User: The target is the ATP-dependent Clp protease adapter protein ClpS from an unclassified Pseudanabaena: MSTETIERTSTVRKIAPRYRVLLHNDEYNSMEHVVETLMQVVNGLTQPQAVDIMMEAHTNGCALVITCVMEHAEFYCEGLQSKGLTSTIEPES

The starting binder is this nanobody: QVQLQESGGGLVQAGGSLRLSCAASGSIPSNLPIGWYRQAPGKQREFVAISNDVIARFAGSVKGRFTISRDNAKNTVYLQMNSLEPEDTAVYYCNVEVNQVAYWGQGTQVTVSA

Where do they meet?

Model: The site centers on a target helix bearing E71, H72, E74, F75, Y76 and E78. Nearby are the target's M39 to N43, a stretch from T67 to V69, and R18. The nanobody's CDR2 lies against the helix, CDR1 reaches N43, and CDR3 touches R18. Residues are numbered sequentially along each chain, not by an antibody scheme. All structures and binding outcomes here are computed, and none has been checked by experiment.

User: What does Q100S in the binder's CDR3 do?

Model: Computed binding stays about the same. Q100 rests against the target's R18, whereas the shorter serine makes no lasting contact, and the binder shifts position. That contact seems dispensable. The starting design remains the baseline, the best so far, on which the next variant is built.

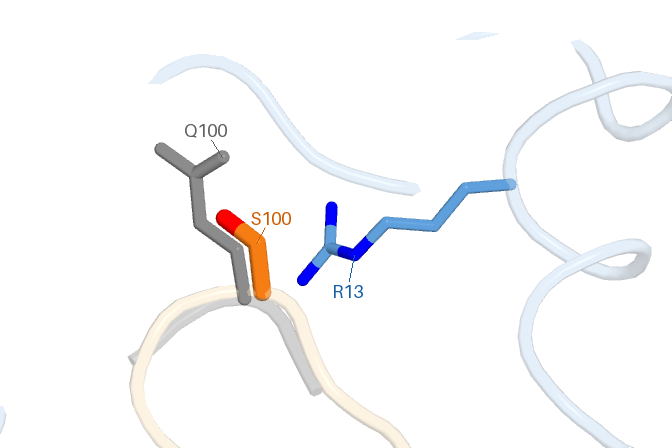
Q100S near target R13, with the old binder laid onto the new pose, the old side chain in gray, the new one in orange and target residues in blue. In every panel, a dashed line is a polar contact in that particular model; the discussion ignores those that don't recur across predictions.

User: And S51R, in CDR2?

Model: Predicted affinity decreases, so S51 stays. Serine and arginine both only graze the target's F75, and the contacts do not explain the loss. A long, charged side chain may simply be hard to accommodate here.

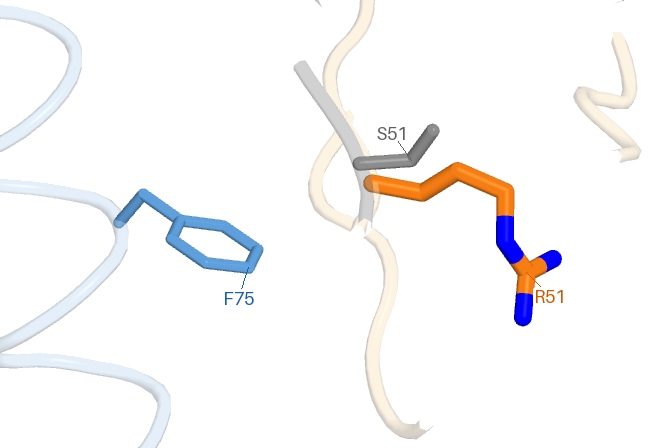
S51R beside target F75.

User: What about I55R, in the same loop?

Model: Computed binding goes up, and this variant becomes the baseline. Isoleucine lies against the target's F75, E78 and G79. Arginine keeps only the F75 contact but adds a hydrogen bond to that residue's backbone. Its long stem can cover the ring while its tip donates the bond.

Elsewhere, binder N95 gains a hydrogen bond to target H72, and binder E97 gains one to the backbone of V69. Binder P33 loses touch with H72, and N52 loses its bond to the target's V41 backbone. The benefit may come from this wider rearrangement as well as the arginine itself.

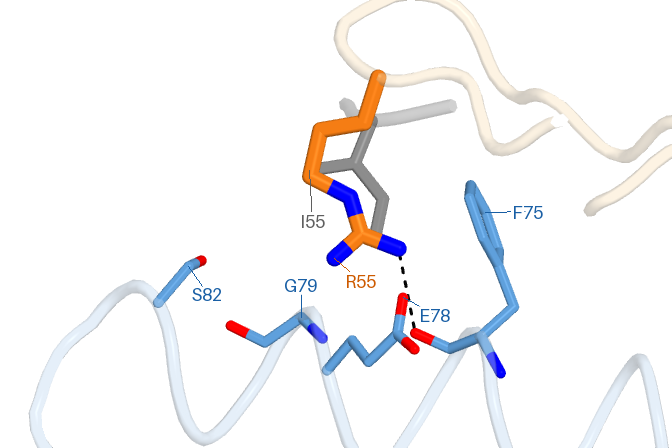
I55R with target F75, E78, G79 and S82.

User: How does R57H, also in CDR2, compare?

Model: It is predicted to be harmful, and R57 is kept. The arginine lies along the target's E74, F75 and E78 and forms salt bridges with both glutamates. Histidine still touches F75 and hydrogen-bonds to E78, but the salt bridges disappear and the pose moves. Being shorter and mostly uncharged, it is probably a poorer partner for this acidic patch.

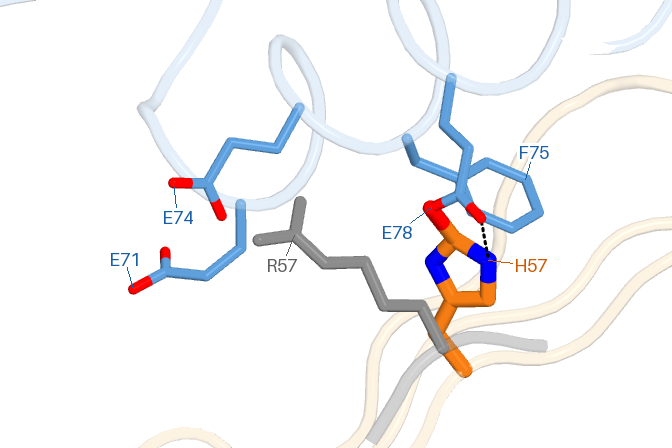
R57H with target E71, E74, F75 and E78.

User: What happens with V101P in CDR3?

Model: Computed binding goes down, leaving the baseline unchanged. Valine only brushes the target's T5, I6 and R8, while proline brushes R18 in a shifted pose. With so little contact to lose, the likelier cause is proline's rigid backbone altering the loop's shape.

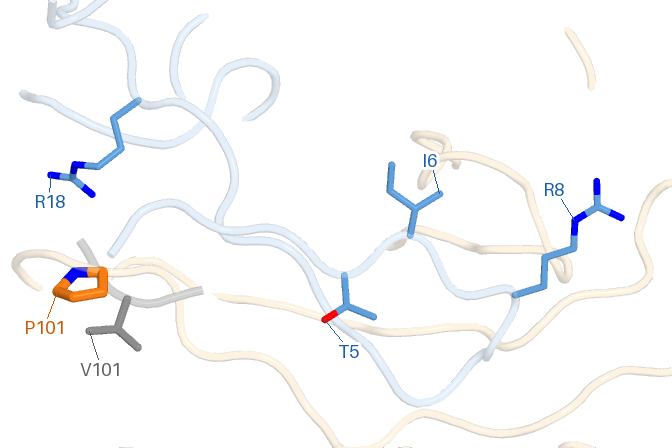
V101P with target T5, I6, R8 and R18.

User: And I50S, in CDR2?

Model: Predicted affinity decreases sharply, so the mutation is dropped. I50 sits against the target's H72 and F75, and with serine the binder has no reliably predicted placement. A small polar side chain presumably cannot replace the nonpolar surface that isoleucine presents to those rings.

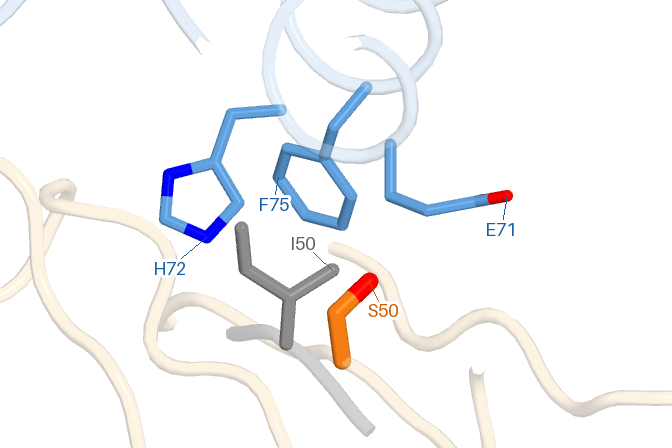
I50S with target E71, H72 and F75.

User: What does L32I do in CDR1?

Model: It is predicted to be harmful, and leucine stays. L32 nestles against the target's N43, whereas isoleucine only skims N43 and Y76. The binder shifts and its S30 gains a backbone hydrogen bond to N43. However, binder N31 loses a bond to the target's Q40 backbone, and Q100 loses one to R18. Branching closer to the backbone may be enough to reseat the loop.

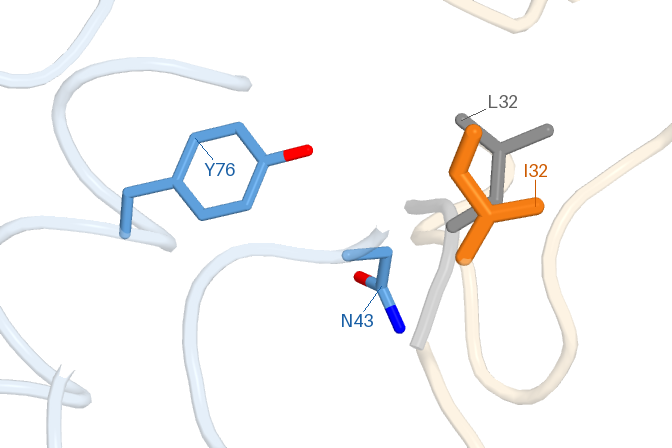
L32I with target N43 and Y76.

User: How about A102L in CDR3?

Model: Predicted affinity increases, making I55R+A102L the baseline. Alanine touches the target's E7, while leucine settles against V69. Pairing two nonpolar side chains plausibly buries more greasy surface. The gain comes even though binder Q100 loses its hydrogen bond to target R18.

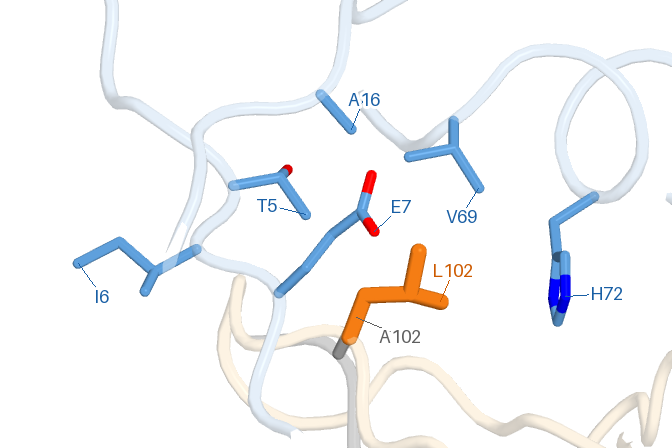
A102L with target T5, I6, E7, A16, V69 and H72.

User: What is the effect of Q100E?

Model: Computed binding is essentially unchanged, and Q100 is retained. A negative charge might be expected to pair with the target's R18, but glutamate makes only glancing contact with it, as glutamine does in this baseline. Like the serine variant, this suggests that position 100 contributes little.

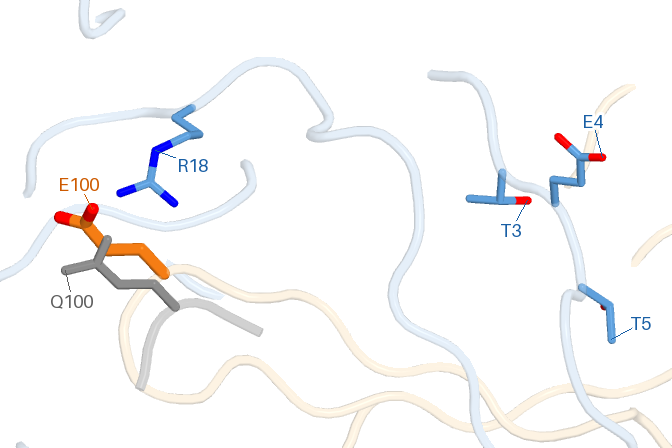
Q100E with target T3, E4, T5 and R18.

User: What does I50S do now that the baseline includes A102L?

Model: Computed binding again goes down steeply, and the baseline stands. Isoleucine's packing against target H72 and F75 gives way to a complex that cannot be modelled with confidence. The added leucine in CDR3 evidently does not compensate.

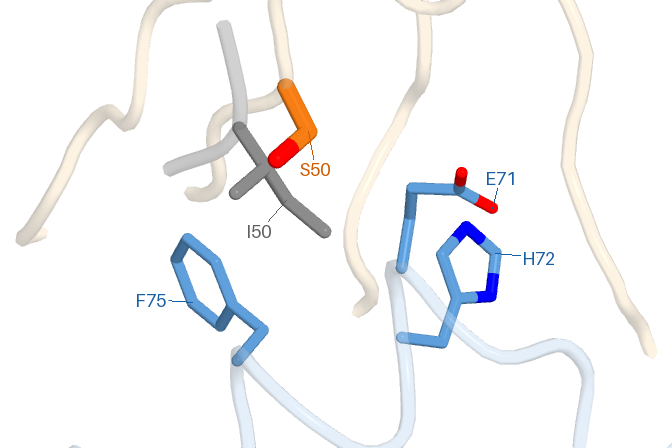
I50S on the A102L-containing baseline, with target E71, H72 and F75.

User: And a larger residue there, I50Y?

Model: That is predicted to be very harmful, so I50 stays. Tyrosine likewise yields no dependable pose in place of the fit against target H72 and F75. Since both a smaller and a bulkier hydroxyl-bearing residue do poorly, the spot seems to need a nonpolar side chain of about isoleucine's size.

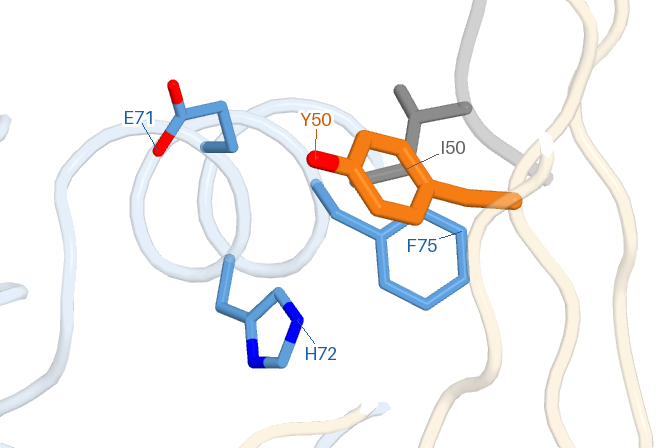
I50Y with target E71, H72 and F75.

User: What about E97L in CDR3?

Model: Predicted affinity decreases, and the variant is set aside. Glutamate touches the target's C68 and hydrogen-bonds to the backbone of V69. Leucine keeps the C68 contact, but its side chain cannot accept a hydrogen bond, and the pose changes. That polar link probably helps hold CDR3 in place.

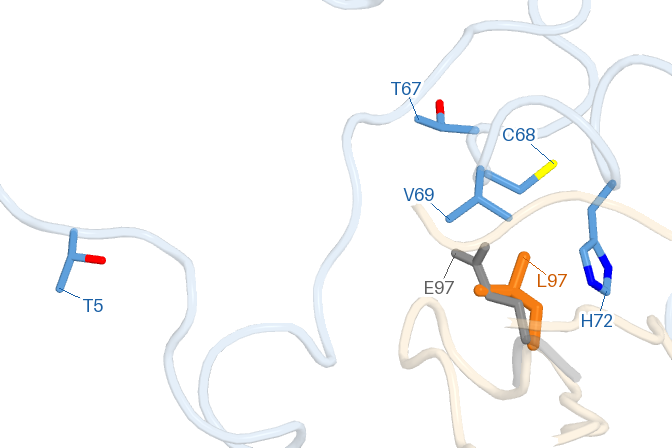
E97L with target T5, T67, C68, V69 and H72.

User: How does N31L fare in CDR1?

Model: It is predicted to be harmless, though with no gain, so N31 remains. Asparagine hydrogen-bonds to the target's Q40 backbone and touches N43. Leucine gives up the bond but lies against both residues, and the extra packing may offset the loss.

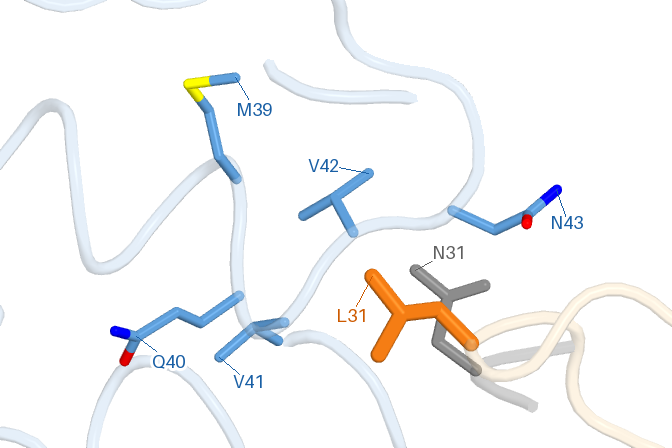
N31L with target M39, Q40, V41, V42 and N43.

User: And V101L?

Model: Computed binding holds about level, and the baseline keeps valine. V101 has no persistent target contact in this baseline, whereas leucine reaches the target's R8. Binder Q100 also comes to rest on R18, while R57 loses contact with F75. These changes may cancel out. Leucine's neutral result fits the idea that proline's trouble is its backbone.

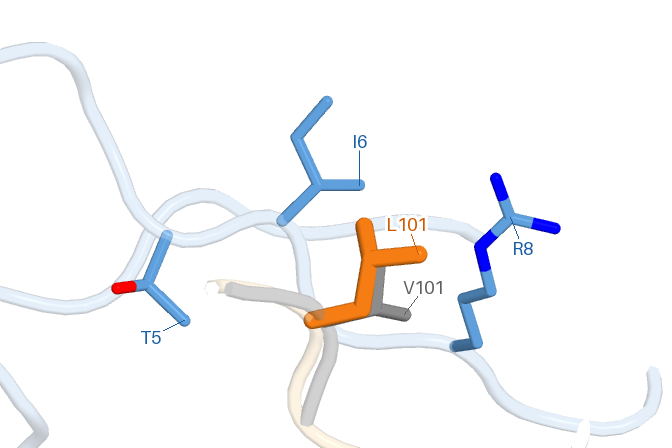
V101L with target T5, I6 and R8.

User: What does E97D do?

Model: It is predicted to be helpful and joins the baseline. Aspartate preserves glutamate's contact with target C68 and its hydrogen bond to the V69 backbone, and it also packs against H72. Binder Q100 regains its bond to R18. Unlike leucine, aspartate keeps the acceptor group, and its shorter reach may draw the loop closer to the target.

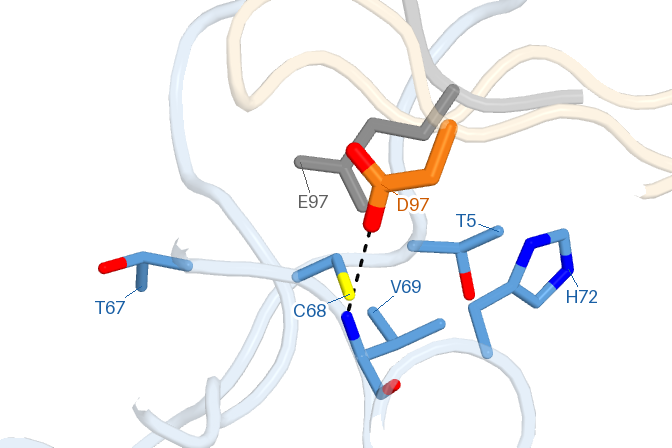
E97D with target T5, T67, C68, V69 and H72.

User: What happens with L32F?

Model: Predicted affinity decreases greatly, so L32 is kept. Phenylalanine touches the target's N43 just as leucine does, but neighboring N31 loses the hydrogen bonds it makes in this baseline to the backbone of target M39, Q40 and V42. The bulky ring may push CDR1 out of position. As with isoleucine, changing residue 32 disturbs its neighbor.

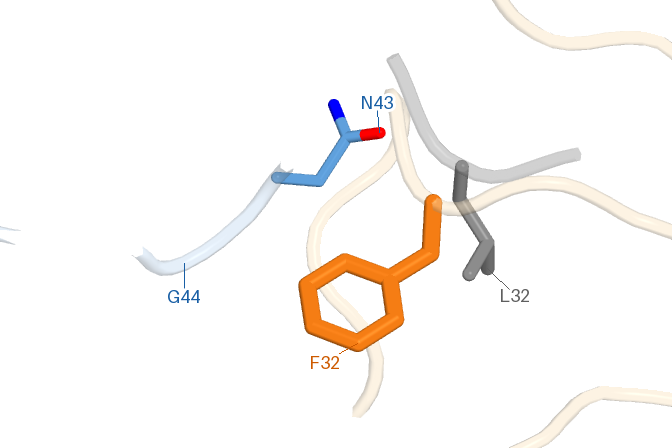
L32F with target N43 and G44.

User: Which design comes out best overall?

Model: It is I55R+E97D+A102L, with a confidently modelled interface and computed binding far above that of the starting nanobody.

Its sequence is: QVQLQESGGGLVQAGGSLRLSCAASGSIPSNLPIGWYRQAPGKQREFVAISNDVRARFAGSVKGRFTISRDNAKNTVYLQMNSLEPEDTAVYYCNVDVNQVLYWGQGTQVTVSA

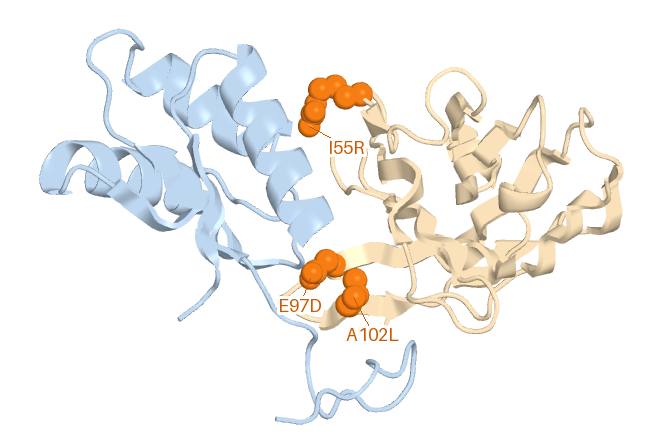
The whole final complex, with the target in pale blue, the binder in pale orange and the side chains that differ from the start as orange spheres.

User: What does this target want from a binder?

Model: The predictions favor a close fit around the target's H72 and F75, with a medium-sized nonpolar side chain at binder position 50, where isoleucine fares far better than serine or tyrosine. They favor arginine at 55 to reach the F75 backbone, and at 57 to pair with the target's E74 and E78. Binder P33, Y37, F47, N52 and N95 also contact this helix, though their importance is untested.

In CDR3, the models prefer a short hydrogen-bond acceptor, aspartate, at 97 for the target's V69 backbone, and leucine at 102 against V69 itself. In CDR1, they prefer leucine at 32 beside the target's N43. Positions 31 and 100 tolerate the substitutions tried, and 101 accepts leucine.

The predictions argue against resizing I50, reshaping L32, replacing R57 with histidine, making 97 nonpolar, or putting arginine at 51 or proline at 101.